User: What surface of the target, a DUF6974 domain-containing protein from Alphaproteobacteria, does this nanobody cover?

Target: MSYNIFTFPSEAQMLLHIKLWEEHFPAMFEKLKEKGCTAYSYNQVWNSPGTFKTSVMYEYESPEAFKACQNVMKEFAAPLMGEIKATGAVIEASRNVIRHSARVS

Starting nanobody: QVQLVESGGGLVQPGGSLRLSCAASGSDFSINDHGWYRQAPGKQRELVAHINVASIVIYADSVKGRFTISRDNAKNTVYLQMNSLKPEDTAVYYCNEREELNPFDPYIDEKDVTSWGQGTQVTVSS

Predicted starting complex, target first:
């Protein structure tokens, strides 16, 4: 499981990152699930007043799925690098072992 | 052959500042990512800061708000501005080069580093 936090210098740059994500990620996710990405969520942090943050979580079925998804993501990112740079994102990245999980439904 | 040469290390009092430089040669600097690691005596080498070709930055928690990574493509140089230095920042600082990170799900692993500098000593002592 990957867990990444994005911090932005301004609200406008955070909103740009959200817009980029919402515009492009659905198409990317269709290819990611073919390569073994099993879940994702993209979130806006709401309880950090005076700061501008989003987060994303990814689940992968295997280390091989993670690697294959990296290639898909790089292809989607290539034409977007100018817009991504404009967001001014500072990233805190982590990779995690899921110790416990549950889902209702 | 890629060569990375660090400079700017030294002895500084707590609360002081240093600026590290890493000059690259023999590399395609503008299409690769760069970063700084550090290793204190008896400890594992750890990531300090990373800068992507699109200038997306990643910092270790222990240095956020105090350290700033930057790059100058015209000079093939990456910098680490270190402010508010603490004794626990004492380490050998290593510049590195690696393949561009994925901005959607970045994964920083020391094993992916393709080139290392020889390191520069930073000592924070009263």

Advisor: It covers a patch where helices meet strands. Nanobody CDR2 runs along the target strand bearing Val90 and Ile91, while CDR3 lies between the strands and the helical stretch around target Met73. Numbering is sequential along each chain, not an antibody scheme. All structures and outcomes here are computed from models of the interface, not measured.

User: Is it true that p.Asp105Tyr in the nanobody would leave binding unaffected?

Advisor: No, predicted binding drops sharply. Asp105, in CDR3, hydrogen-bonds to target Ser2, Asn4 and Tyr60, rests against Tyr58 and Met73, and bonds to Gln70 through a backbone contact. The mutant has no reliable pose, so a bulky ring presumably cannot fit this polar niche.

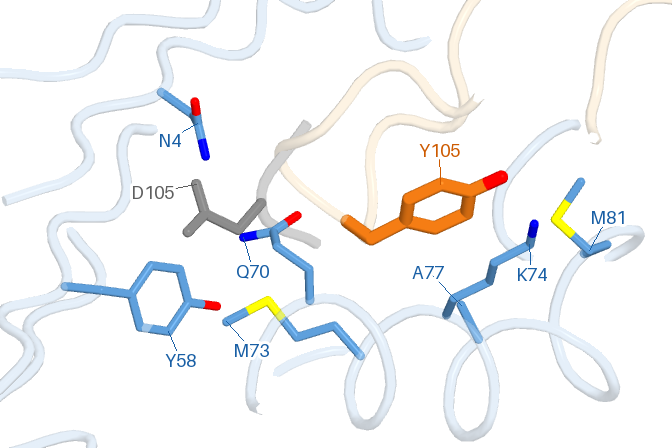
The p.Asp105Tyr site near target Asn4, Tyr58 and Met73, with the old side chain gray, the new one orange and target residues blue. These views use one predicted model apiece and draw its polar contacts as dashes; the text follows the consensus of the predictions, so the two can differ.

User: What's the likely effect of p.Asn102Val with p.Asp105Glu?

Advisor: A large predicted loss, with no dependable pose. Asn102 in CDR3 normally touches target Gln70 and Met73. Valine removes its amide, while glutamate may overreach Asp105's partners. Either could be responsible.

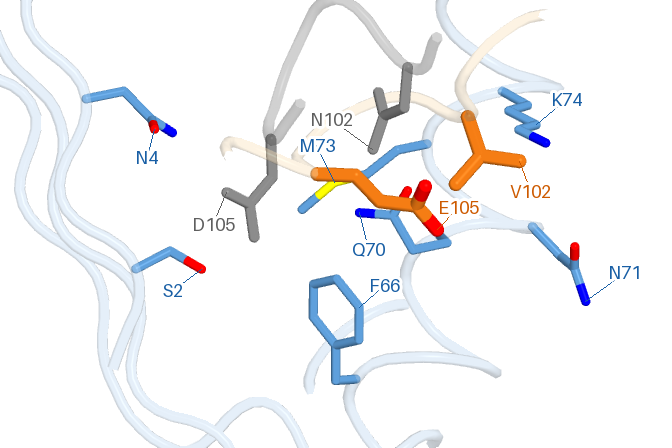
Mutations p.Asn102Val and p.Asp105Glu laid onto the earlier pose, near target Asn4, Gln70 and Met73.

User: Does the p.Ser55Arg, p.Tyr107Gln mutant outperform the running best?

Advisor: No, it is predicted to underperform, and its placement is uncertain. Ser55 in CDR2 only grazes target Lys85, which could repel arginine. Tyr107 in CDR3 lies against target Phe66 and Arg95, and glutamine lacks its ring. The two effects cannot be separated.

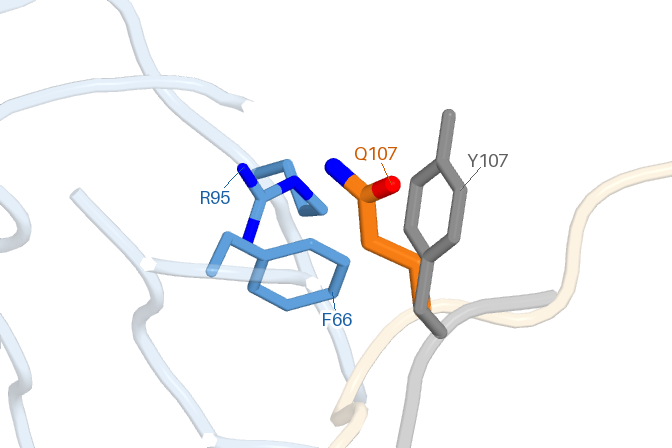
Mutation p.Tyr107Gln laid onto the earlier pose, beside target Phe66 and Arg95.

User: Does p.Tyr107Arg favour binding or disfavour it?

Advisor: The prediction strongly disfavours it and settles on no pose. Losing the ring against target Phe66 while putting positive charge beside target Arg95 is a plausible cause.

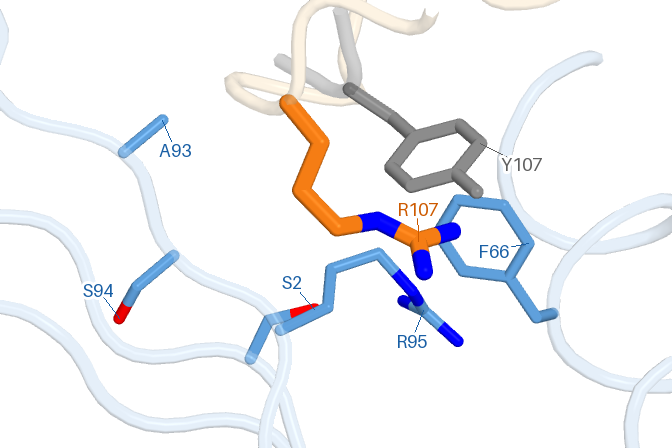
Mutation p.Tyr107Arg overlaid on the earlier pose, near target Phe66 and Arg95.

User: If we make p.Asp105Asn, do we lose affinity?

Advisor: Yes, predicted affinity falls, and the pose is unresolved. Asparagine is about aspartate's size but swaps a charged oxygen for a hydrogen-bond donor. That suggests target Ser2, Asn4 and Tyr60 prefer the carboxylate itself.

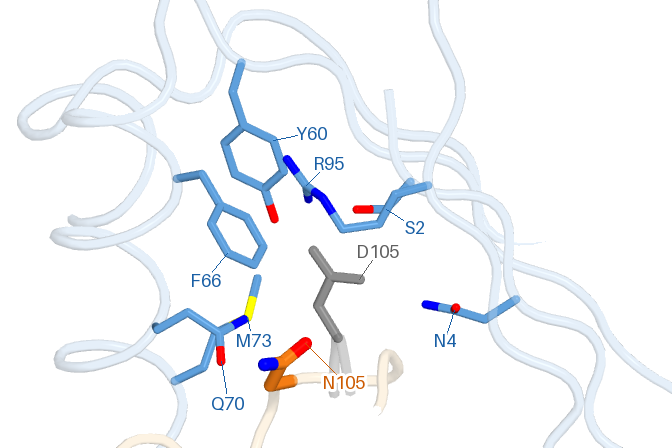
Mutation p.Asp105Asn overlaid on the earlier pose, among target Ser2, Asn4 and Tyr60.

User: Does the p.Ile58Met, p.Glu100Asp mutant show enhanced affinity over the running best?

Advisor: Yes, enhanced in the prediction, so it becomes the running best. In CDR2, Met58 touches target Ile91 just as isoleucine does. In CDR3, Glu100 merely brushes target Lys74 and Met81, whereas the shorter Asp100 makes a salt bridge and a backbone hydrogen bond with Lys74. Nanobody Phe104 also gains a backbone bond to target Asn4, while Asn102 loses its packing against target Gln70. The salt bridge is an appealing explanation, but neither mutation appears alone.

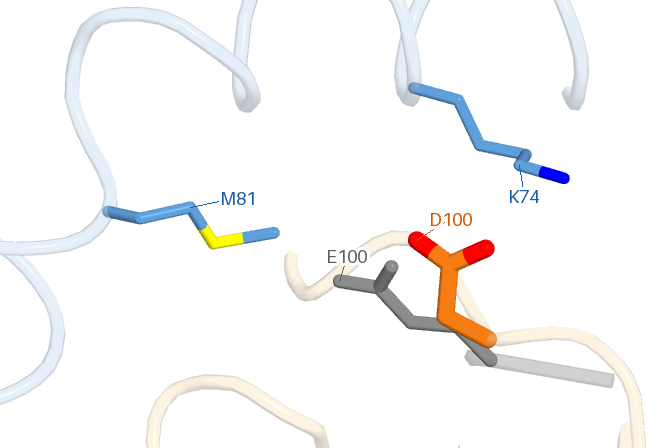
The p.Glu100Asp site with target Lys74 and Met81.

User: Is it true that p.Asp105Val with p.Tyr107Asp would leave binding unaffected?

Advisor: No, modelled binding drops steeply, leaving no credible pose. Valine's side chain cannot hydrogen-bond to target Ser2, Asn4 or Tyr60. Aspartate might attract target Arg95, but gives up the ring against Phe66. Both mutations may contribute.

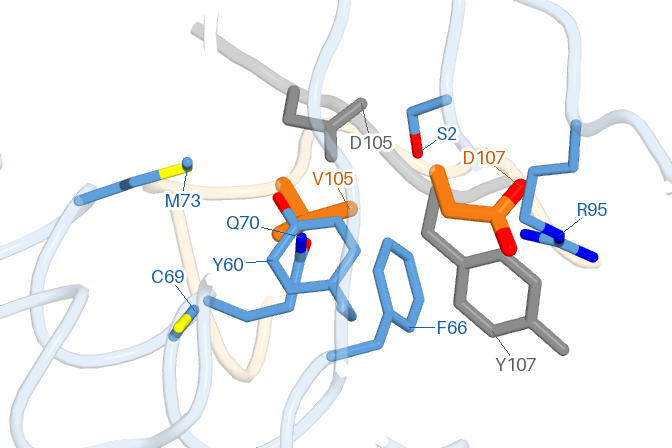
Mutations p.Asp105Val and p.Tyr107Asp laid onto the earlier pose, near target Tyr60, Phe66 and Arg95.

User: What's the likely effect of p.Asp105Leu with p.Tyr107Phe?

Advisor: A large loss is expected, and the complex cannot be placed with confidence. Leucine resembles aspartate in outline but offers its polar partners nothing. Phenylalanine keeps a ring for target Phe66 and drops the hydroxyl, at a cost this pair cannot reveal.

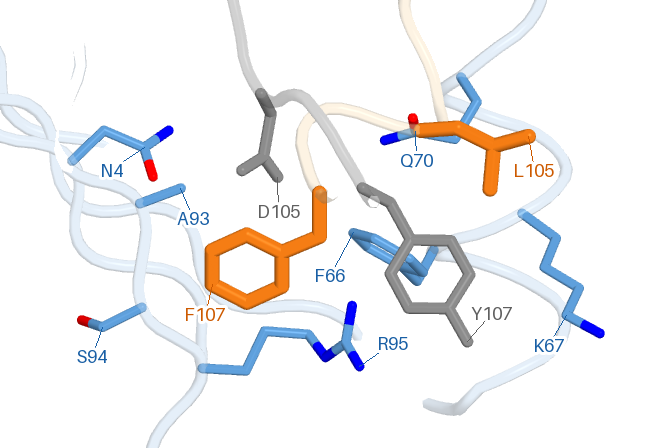
Mutations p.Asp105Leu and p.Tyr107Phe laid onto the earlier pose, near target Asn4, Phe66 and Arg95.

User: Does the p.Pro106Glu mutant outperform the running best?

Advisor: No, it underperforms badly in the prediction, without a trustworthy pose. Pro106 sits against target Ile91. Glutamate brings charge to that greasy contact and probably loosens the CDR3 backbone between Asp105 and Tyr107.

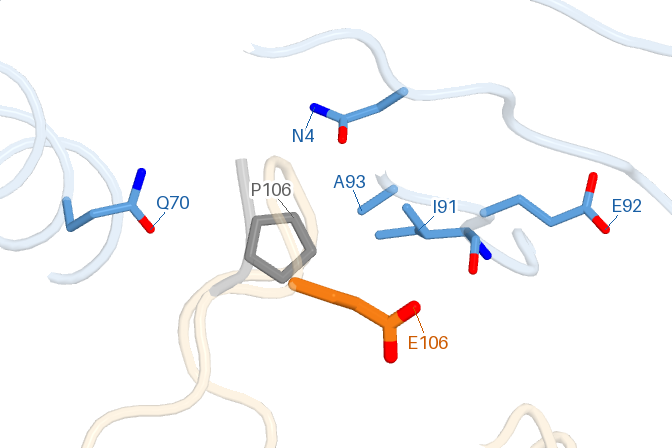
The p.Pro106Glu site with target Asn4, Ile91 and Glu92.

User: Does p.Pro106Ala favour binding or disfavour it?

Advisor: The model disfavours it. Ala106 still touches target Ile91 and adds a backbone hydrogen bond to target Asn4. However, nanobody Phe104 and Asp105 both lose their bonds to Asn4, and Ala54 loses contact with target Met81. Proline may therefore matter for holding its neighbours in position.

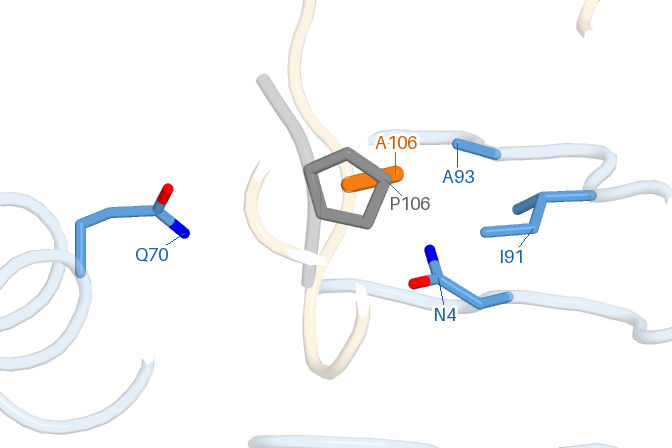
The p.Pro106Ala site with target Asn4 and Ile91.

User: If we make p.Val57Met, do we lose affinity?

Advisor: No, we gain predicted affinity, and this becomes the running best. Like valine, Met57 in CDR2 rests on target Val90 and pairs backbone to backbone with Ile91, but it adds a second such bond with target Ala89. Since that bond involves only main-chain atoms, methionine probably helps indirectly, letting CDR2 settle along the strand.

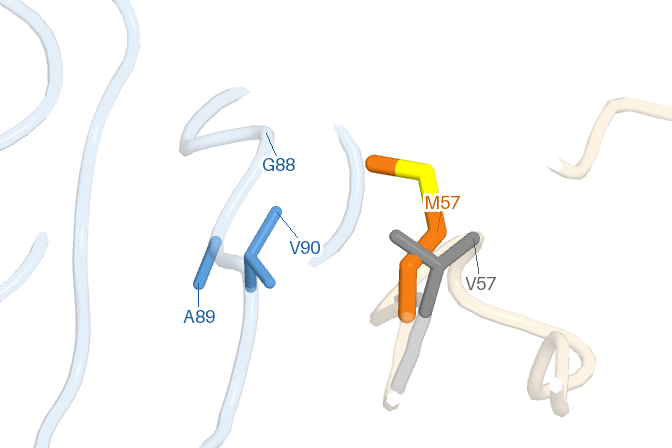
The p.Val57Met site with target Gly88, Ala89 and Val90.

User: Does the p.Ser55Glu mutant show enhanced affinity over the running best?

Advisor: Yes, computed affinity is enhanced, and the mutation is carried forward. Ser55 by now packs against target Lys85. Glutamate keeps that contact and adds a salt bridge. Charge pairing is the likely reason, consistent with the poorer result for the mutant carrying arginine here.

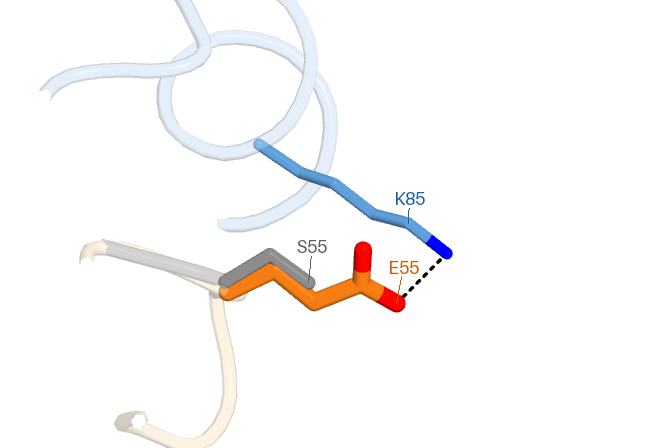
The p.Ser55Glu site with target Lys85.

User: Is it true that p.Ile56Glu with p.Leu101Val would leave binding unaffected?

Advisor: No, predicted binding rises, and both join the running best. In CDR2, Glu56 keeps isoleucine's contacts with target Ile84 and Ile91 but not Ala89. Position 101 in CDR3 has no lasting target contact with either side chain. Nanobody Val53 also leaves target Met81, and Phe104 loses its backbone bond to target Asn4. These contacts do not explain the gain, and neither mutation can be credited alone.

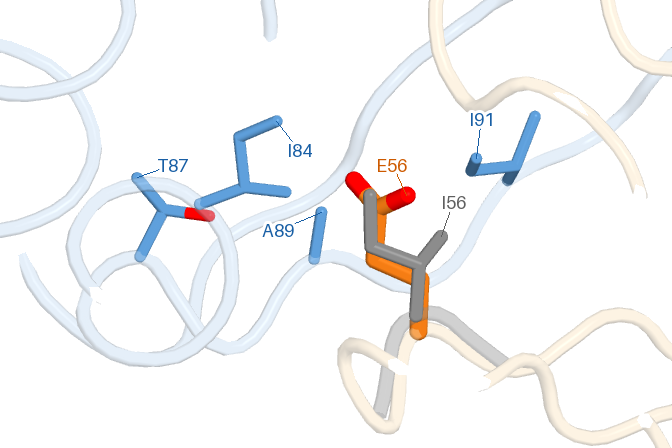
The p.Ile56Glu site with target Ile84, Ala89 and Ile91.

User: What's the likely effect of p.Asp100Ile?

Advisor: A large predicted loss. Ile100 keeps the backbone bond to target Lys74 and reaches Met81, but the salt bridge disappears and the nanobody shifts. Its Ile31 now meets target Asn71 and Lys74, and its Val53 meets target Glu75. Meanwhile its Ala54 and Glu56 come off target Ile84, and its Glu55 off target Lys85. The Asp100 salt bridge seems to help anchor the whole pose.

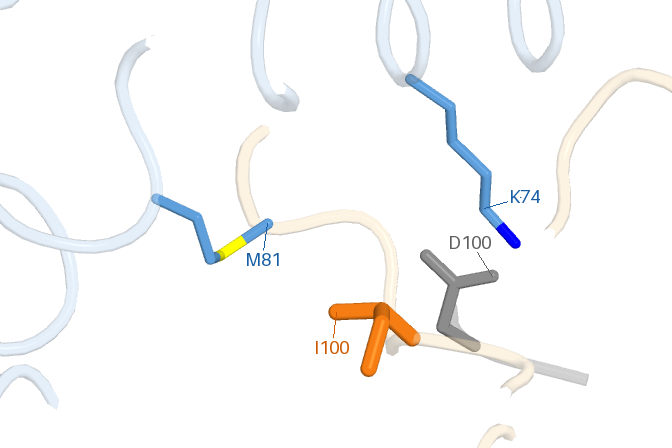
The p.Asp100Ile site with target Lys74 and Met81.

User: Does the p.Asp105Asn, p.Tyr107Phe mutant outperform the running best?

Advisor: No, it is predicted to fall far short, with no convincing pose. It lacks both the carboxylate facing target Ser2, Asn4 and Tyr60 and the hydroxyl on the ring beside Phe66 and Arg95. Asparagine alone does less harm, hinting that the hydroxyl matters, but that comparison involves an earlier design.

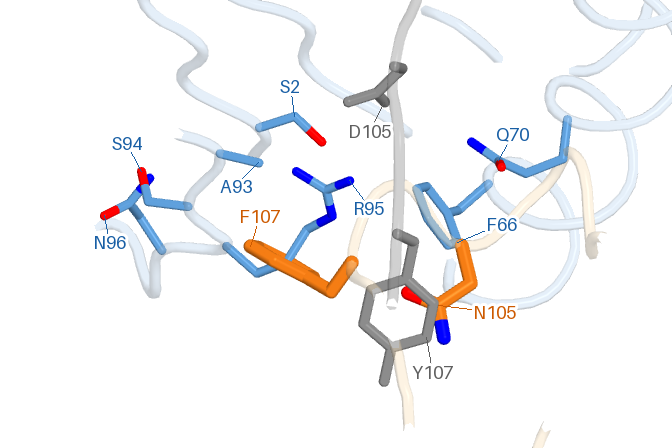
Mutations p.Asp105Asn and p.Tyr107Phe laid onto the earlier pose, near target Ser2, Phe66 and Arg95.

User: Does p.Pro106Leu favour binding or disfavour it?

Advisor: It is strongly disfavoured in the model, which finds no firm pose. Leucine is greasy enough for target Ile91, so its bulk or the loss of proline's backbone constraint is the likelier problem. The latter also fits alanine and glutamate.

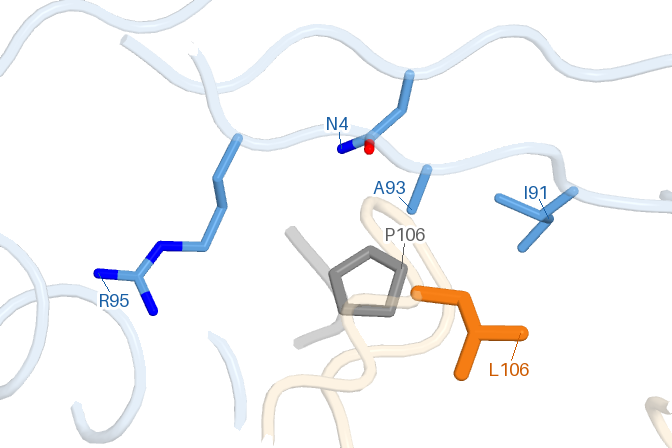
The p.Pro106Leu site with target Asn4, Ile91 and Ala93.

User: Which design is best overall, and what does this target want from a binder?

Advisor: The best carries p.Ser55Glu, p.Ile56Glu, p.Val57Met, p.Ile58Met, p.Glu100Asp and p.Leu101Val. It is predicted to bind far better than the starting nanobody, with a confidently modelled interface.

Final nanobody: QVQLVESGGGLVQPGGSLRLSCAASGSDFSINDHGWYRQAPGKQRELVAHINVAEEMMYADSVKGRFTISRDNAKNTVYLQMNSLKPEDTAVYYCNEREDVNPFDPYIDEKDVTSWGQGTQVTVSS

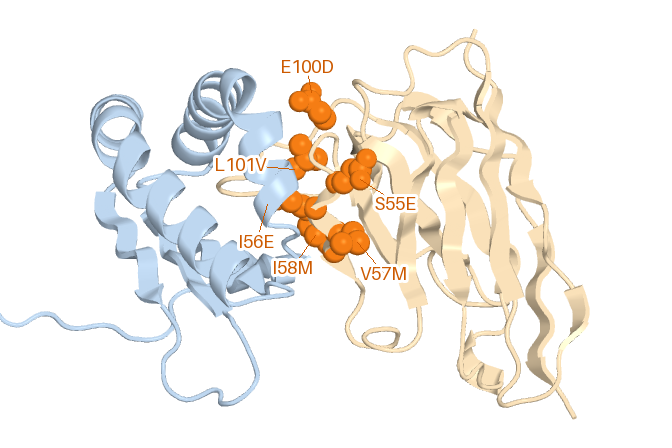
The whole final complex, with the target pale blue, the nanobody pale orange and side chains that differ from the start as orange spheres.

The predictions favour keeping the CDR3 core: a short carboxylate at 105 for target Ser2, Asn4 and Tyr60, proline at 106 against target Ile91, and tyrosine at 107 against target Phe66 and Arg95. Nanobody Phe104 fills a hydrophobic pocket of target Trp21, Met28, Met73, Phe76 and Ala77, although no mutant tests it.

Around that core, they favour acidic side chains facing target lysines, with nanobody Glu55 at Lys85 and Asp100 joining Glu99 at Lys74. They also favour methionine at 57, with CDR2 paired to the backbone of target Ala89 and Ile91. Glu56, Met58 and Val101 are supported only in combination. The changes to avoid are replacing Asp105, Pro106 or Tyr107, and trading the salt bridge at 100 for hydrophobic contact.